# Nanobody designs against an Amycolatopsis tail assembly chaperone

Target, the tail assembly chaperone or possibly one domain of it: MTNTYSLDSLKADLDKEFAPLKLEVAGEELVLRNLMRVGEKDREAVLGALKAVEALNIDEENTSPEDISVLARHIETILVIVTANGKGQKLADAVNGDVALSMRIVELWVEATQPGEAENSPA

Starting nanobody, numbered sequentially like the target: QVKLQQSGGGLVQPGGSLRLSCAASESDLVFSRMGWYRQAPGNQRELVATIMRAGTTKYADSVKGRFTISRDNAKNTVYLQMNNLEPGDTAVYYCNLASSPDLLNSDGYWGQGTQVTVSS

Predicted complex (target, then binder):
Amino acid sequence: MTNTYSLDSLKADLDKEFAPLKLEVAGEELVLRNLMRVGEKDREAVLGALKAVEALNIDEENTSPEDISVLARHIETILVIVTANGKGQKLADAVNGDVALSMRIVELWVEATQPGEAENSPA
Amino acid sequence: QVKLQQSGGGLVQPGGSLRLSCAASESDLVFSRMGWYRQAPGNQRELVATIMRAGTTKYADSVKGRFTISRDNAKNTVYLQMNNLEPGDTAVYYCNLASSPDLLNSDGYWGQGTQVTVSS
């Protein structure tokens, strides 16, 4: 007698612990993964893109068309990397350069994948 | 260094309303979260509500339908409208601002706290 686990049951347990954002796109559910479910190099790239967006210091007074283009590129990189099952390009195509939409998707992704640590802080 | 200045709070009877404000000293970044947490004596600090720069909101189940979070990005200020207050809402309320990388670890800058007391 041995303890037997299925890979699918282990993945389901991890999806509860490290929740993704699920987003319906053209009748298909896309899964934007929690960073703990993404490989180290991809995770570093996502964090680097977030830092690069922050460094643009974009606000209503200091926004240029070039800065918007750079912002859009970093956001698309984040979305493509975190989308599971090779579906990143489908999401990018559906967004189709709509910066406001892509920013809203990142906001939703952050909120859905945010660790519960602040809510349950042992402090 | 960002500073968060809270205002509002106080003593109110059950069923009453209060409005909390929190002003940040610096401009928000593209992806920033502002919000409110609360801590009653003997309890852990808990999420009340958050709002992202573009308007995405999240509420604790215990406050849905009674509390409304809003944000004025031009003033770097977040508000919490608290209606139909109950004794269980009595706590110190803390404002929070998080931006990358703090967005992904729920850390960041914290306000000084303000007491809300709902007394029957």

All structures and effects described here came from computational prediction, and none was confirmed by experiment.

## CDR1

The first design changed R to N at position 33, and its predicted binding was far poorer than that of the starting nanobody. R33 had formed a salt bridge with target E111 and a hydrogen bond with Q114. No reliable complex emerged with asparagine, which suggested that the site needed arginine's charge, its reach or both.

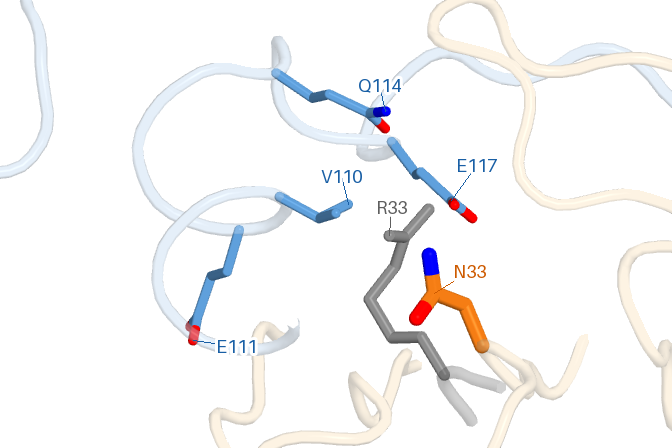
R to N at position 33 near target E111, Q114 and E117, with the old side chain gray, the new one orange and target residues blue. Dashes in these pictures mark polar contacts in a single prediction; some don't hold up in repeat predictions, and the text doesn't count them.

The binder bearing F to I at position 31 was predicted to perform like the starting nanobody, which remained the current lead. F31 had lain against target L50, V53, I75, M103, V106 and E107, whereas the smaller isoleucine reached only V53. Binder Y37 gained a hydrogen bond to target E117, but the contacts did not clearly explain why losing so much packing cost so little.

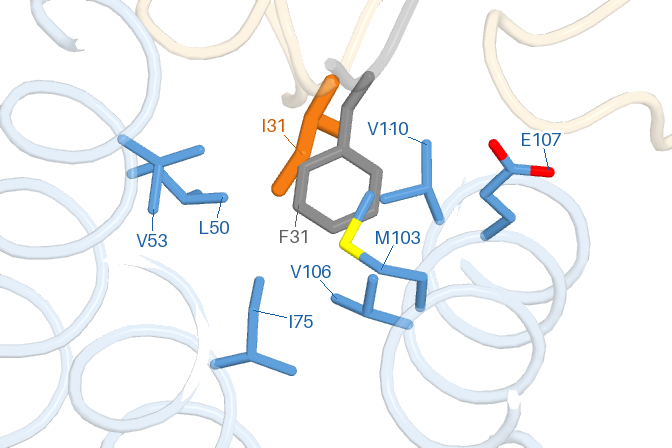
F to I at position 31, with target L50, V53, I75, M103 and V106.

## CDR2 and the surface around target E107 and E111

Four substitutions came next: T to Q at position 50, T to N at 56, S to P at 100 and L to K at 103. The set ranked far below the current lead in prediction and gave no dependable pose. Binder T50 had grazed target E111, T56 had hydrogen-bonded to E107, and S100 and L103 had rested on L50 and V110, respectively. A charge beside valine or a proline constraining CDR3 could have been harmful, but the effects were not separable.

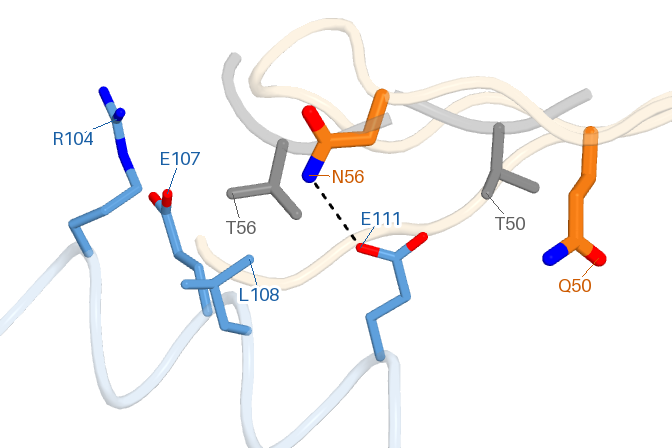
T to N at position 56 and T to Q at 50, with target R104, E107, L108 and E111.

With K to N at position 58, binding was likely to be poorer. K58 had made only marginal contact with target E111, yet the variant could not be placed with confidence. Lysine's positive charge may have mattered near this acidic surface even without close contact.

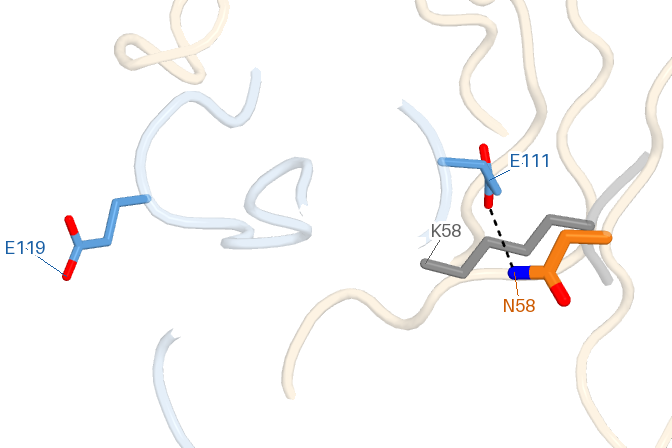
K to N at position 58, with target E111 and E119.

The binder bearing A to L at position 54 was predicted to outperform the current lead, and replaced it. Leucine kept alanine's backbone hydrogen bonds to target R104 and E107 and added packing against M103 and E107. Binder R53 gained a backbone hydrogen bond to target E107 and T56 met E111, while V30 left I58. The extra buried surface probably helped seat CDR2 on the helix.

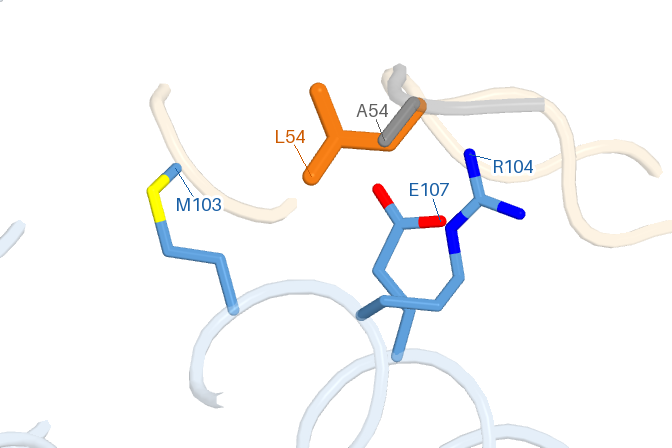
A to L at position 54, with target M103, R104 and E107.

## The base of CDR3 and neighboring CDR1

The substitution A to R at position 98 ranked above the current lead in prediction and was carried forward. Alanine had made no lasting contact, but arginine was long enough to hydrogen-bond to target Q114, which binder R33 released. Binder F31 also gained packing against target V110. Another positive charge plausibly suited the area near target E117.

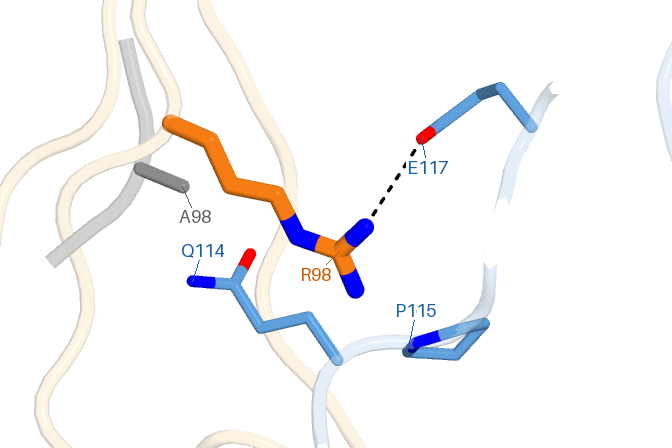
A to R at position 98, with target Q114, P115 and E117.

Changing S to V at position 27 made the expected binding far poorer. S27 had no persistent contact with the target, so no lost interaction explained why the variant lacked a credible pose. One possibility was that the branched, nonpolar valine disturbed the shape of CDR1.

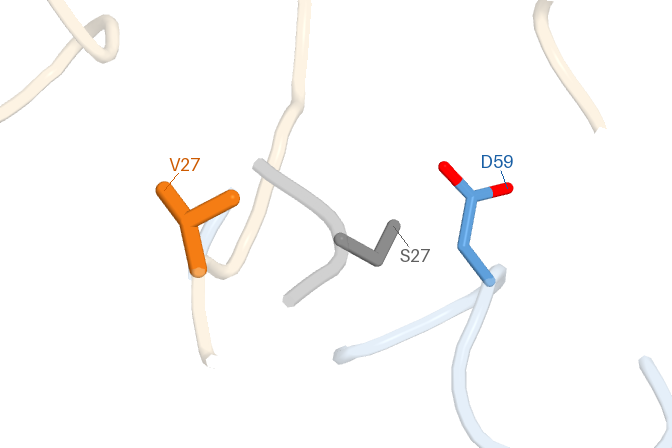
S to V at position 27, overlaid on the earlier design's pose, with target D59.

The binder bearing R to Q at position 33 underperformed the current lead in the model. Arginine's salt bridges to target E111 and E117 gave way to neutral hydrogen bonds with E111 and Q114. Binder R98 lost target Q114 and F31 lost V110, although K58 and W110 picked up packing against target E111 and P122. Glutamine reached the site but apparently could not replace the charge.

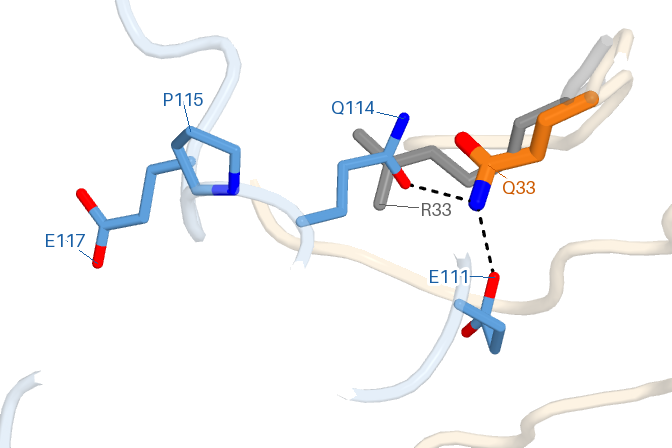
R to Q at position 33, with target E111, Q114 and E117.

## The loops around target L50 and E54

The next design combined L to H at position 29, L to G at 54, S to N at 99 and P to S at 101. It stood above the current lead in predicted binding, and all four substitutions were kept.

Binder H29 retained leucine's packing against target E54 and added a hydrogen bond to its backbone. S101 stayed against target L50 and K51 and bonded to E54 through both its hydroxyl and its backbone, which proline could not do. N99 only brushed that glutamate, while binder V30 and F31 lost their backbone bonds to it. Binder G54 gave up leucine's packing but kept the backbone bonds to target R104 and E107. The new polar partners for target E54 may have helped, but no single substitution could be credited.

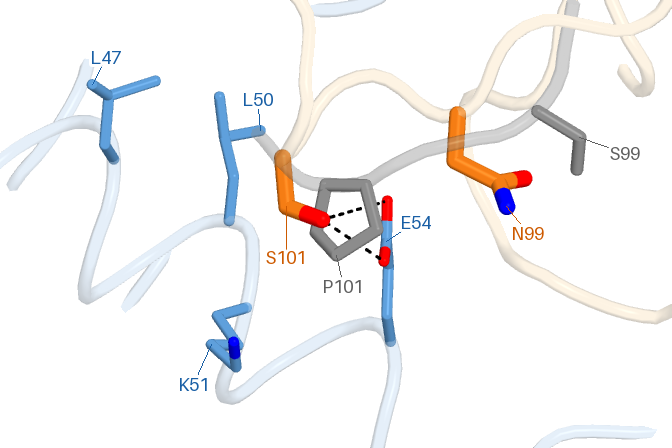
P to S at position 101 and S to N at 99, with target L50, K51 and E54.

With S to T at position 101, binding was likely to be comparable, and serine stayed. Threonine still lay against target L50 and K51 but lost the hydrogen bonds to E54, as did binder H29. The backbones of binder V30 and F31 bonded to that glutamate again, so the exchange of partners may have evened out.

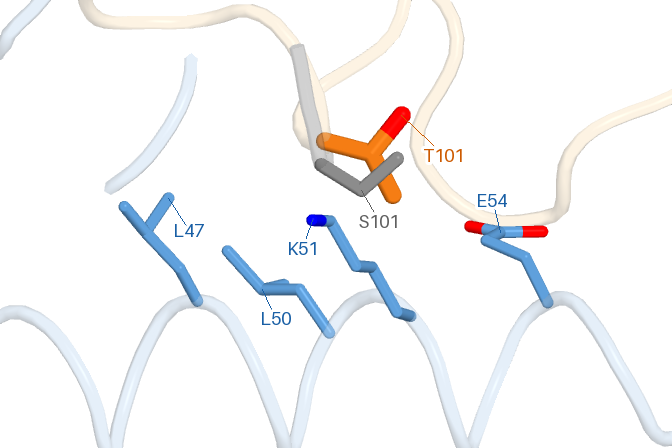
S to T at position 101, with target L47, L50, K51 and E54.

The binder bearing S to A at position 100 was predicted to outperform the current lead and took its place. Alanine preserved the packing against target L50 and V110 and the backbone hydrogen bond to E54. The hydroxyl's bond to E54 disappeared, and binder L103 drew away from target L35. A small nonpolar side chain probably suited the space between leucine and valine well enough to outweigh these losses.

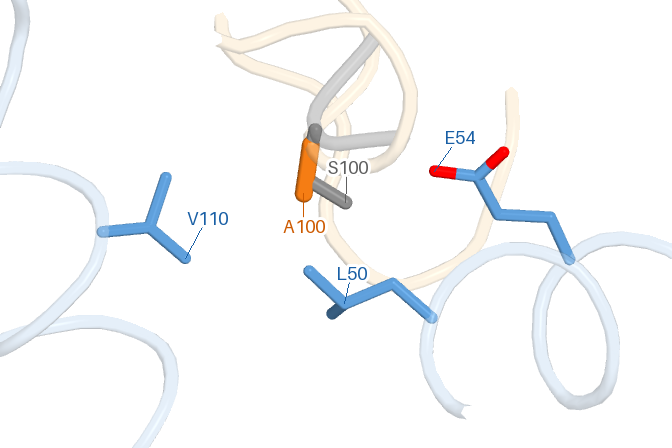
S to A at position 100, with target L50, E54 and V110.

## CDR3 and the surrounding contacts

Another set comprised V to Y at position 30, M to K at 52, T to Y at 56 and A to K at 100. Its predicted standing was far below the current lead, with no trustworthy pose. Binder V30 had lightly touched target V53, M103 and E107, and T56 had hydrogen-bonded to E107. M52 and A100 had both rested on target V110. Lysines beside that nonpolar residue or the bulk of the tyrosines could each have been responsible.

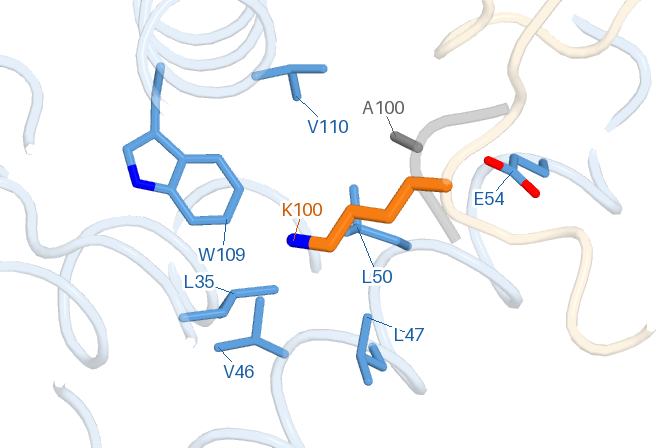
A to K at position 100, overlaid on the earlier design's pose, with target L50, E54 and V110.

When T to K at position 56, S to T at 101, L to R at 103 and L to Y at 104 were made together, expected binding was far poorer. Binder K56 traded threonine's hydrogen bond with target E107 for contact with L108, and T101 lost the backbone bond to E54. Where L103 had covered target Q114 and P115, arginine only skimmed P115. Y104 kept target M36 but lost L35 and R43.

Despite some new contacts elsewhere, binder R33 and T50 lost their bonds to target E111, and Y37 its bond to E117. Threonine at 101 had been tolerated alone, which pointed toward the other substitutions or the combination.

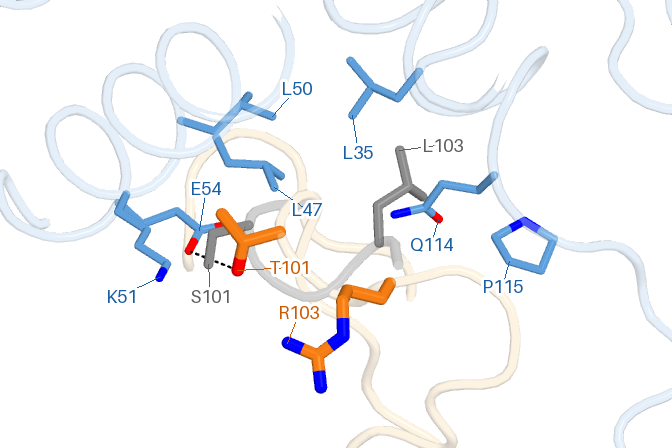
S to T at position 101 and L to R at 103, with target L50, E54, Q114 and P115.

The binder bearing L to I at position 104 performed like the current lead in the model and was not adopted. Isoleucine kept leucine's contacts with target L35, M36 and R43 and also reached L47. This largely nonpolar patch seemed to accept either aliphatic shape.

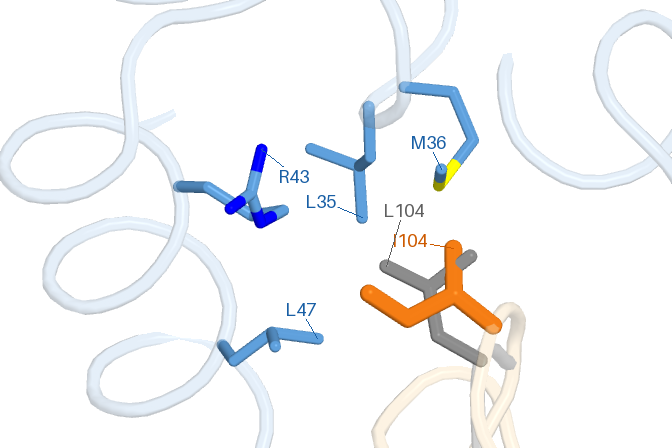
L to I at position 104, with target L35, M36, R43 and L47.

The substitution A to Y at position 100 ranked far below the current lead in prediction. Tyrosine still touched target V110 but lost L50 and the backbone hydrogen bond to E54. Binder S101 also lost its backbone bond to E54, while L103 left target Q114 and K58 lost its packing against E111. The ring was probably too large for the space and displaced CDR3.

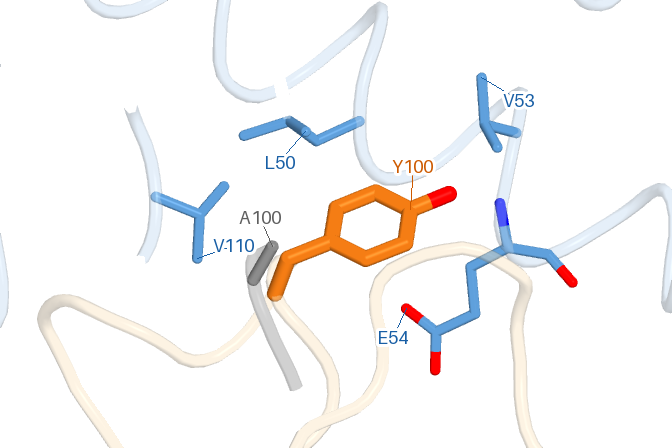
A to Y at position 100, with target L50, V53, E54 and V110.

With S to R at position 101, binding was likely to be poorer. Arginine formed a salt bridge with target E54 but gave up serine's packing against L50 and K51 and its backbone bond to E54. Binder A100 and H29 lost their bonds to that glutamate too, with H29 switching to the backbone of target L50. The new charge pair apparently did not compensate for the close fit of a small residue.

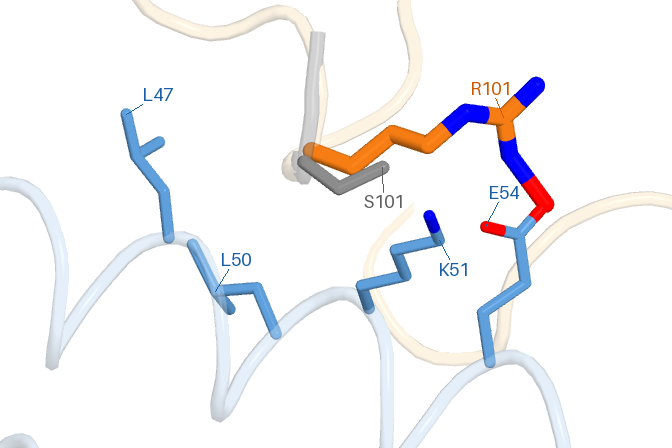
S to R at position 101, with target L50, K51 and E54.

The binder bearing R to H at position 33 was predicted to underperform the current lead. Histidine, shorter and mostly uncharged, contacted and hydrogen-bonded to target Q114 but made no salt bridge to E111 or E117. Binder Y37, T50 and R98 also lost their hydrogen bonds to the target, suggesting that arginine had supported the surrounding polar network.

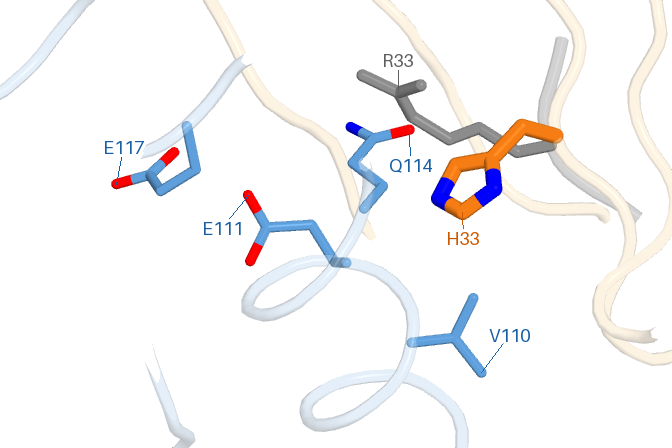
R to H at position 33, with target E111, Q114 and E117.

## The whole interface

The best design was the one that introduced S to A at position 100. It also carried H29, G54, R98, N99 and S101, had a confidently modelled interface, and was predicted to bind far better than the starting nanobody.

Final sequence: QVKLQQSGGGLVQPGGSLRLSCAASESDHVFSRMGWYRQAPGNQRELVATIMRGGTTKYADSVKGRFTISRDNAKNTVYLQMNNLEPGDTAVYYCNLRNASDLLNSDGYWGQGTQVTVSS

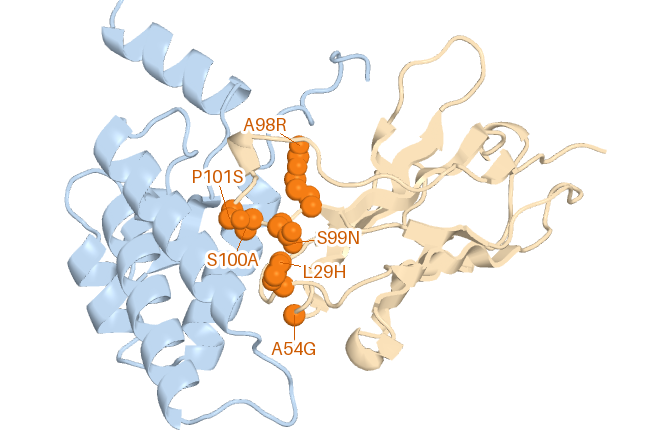
The final complex, with the target pale blue, the binder pale orange and the side chains that differ from the start as orange spheres.

The predictions favored long, positively charged side chains facing target E111, Q114 and E117. Binder R33 and K58 supplied salt bridges there, supported by hydrogen bonds from Y37, T50 and R98. Every neutral replacement tried at 33 or 58 lowered predicted binding.

Beside target L50 and E54, the predictions favored small CDR3 residues: alanine at binder position 100, and serine or threonine at 101. Target E54 found hydrogen-bond partners in the backbone of either CDR3 or CDR1. In CDR2, binder position 54 held target E107 through its backbone with alanine, leucine or glycine, and T56 added a side-chain bond.

Nonpolar packing came from binder F31, M52, L103 and L104, with isoleucine tolerated at 31 and 104. The predictions argued against bulk at 100, arginine at 101 and valine at 27. Substitutions at 30, 50, 52, 56 and 103 appeared only in sets predicted to bind far worse, so their individual effects remained unknown.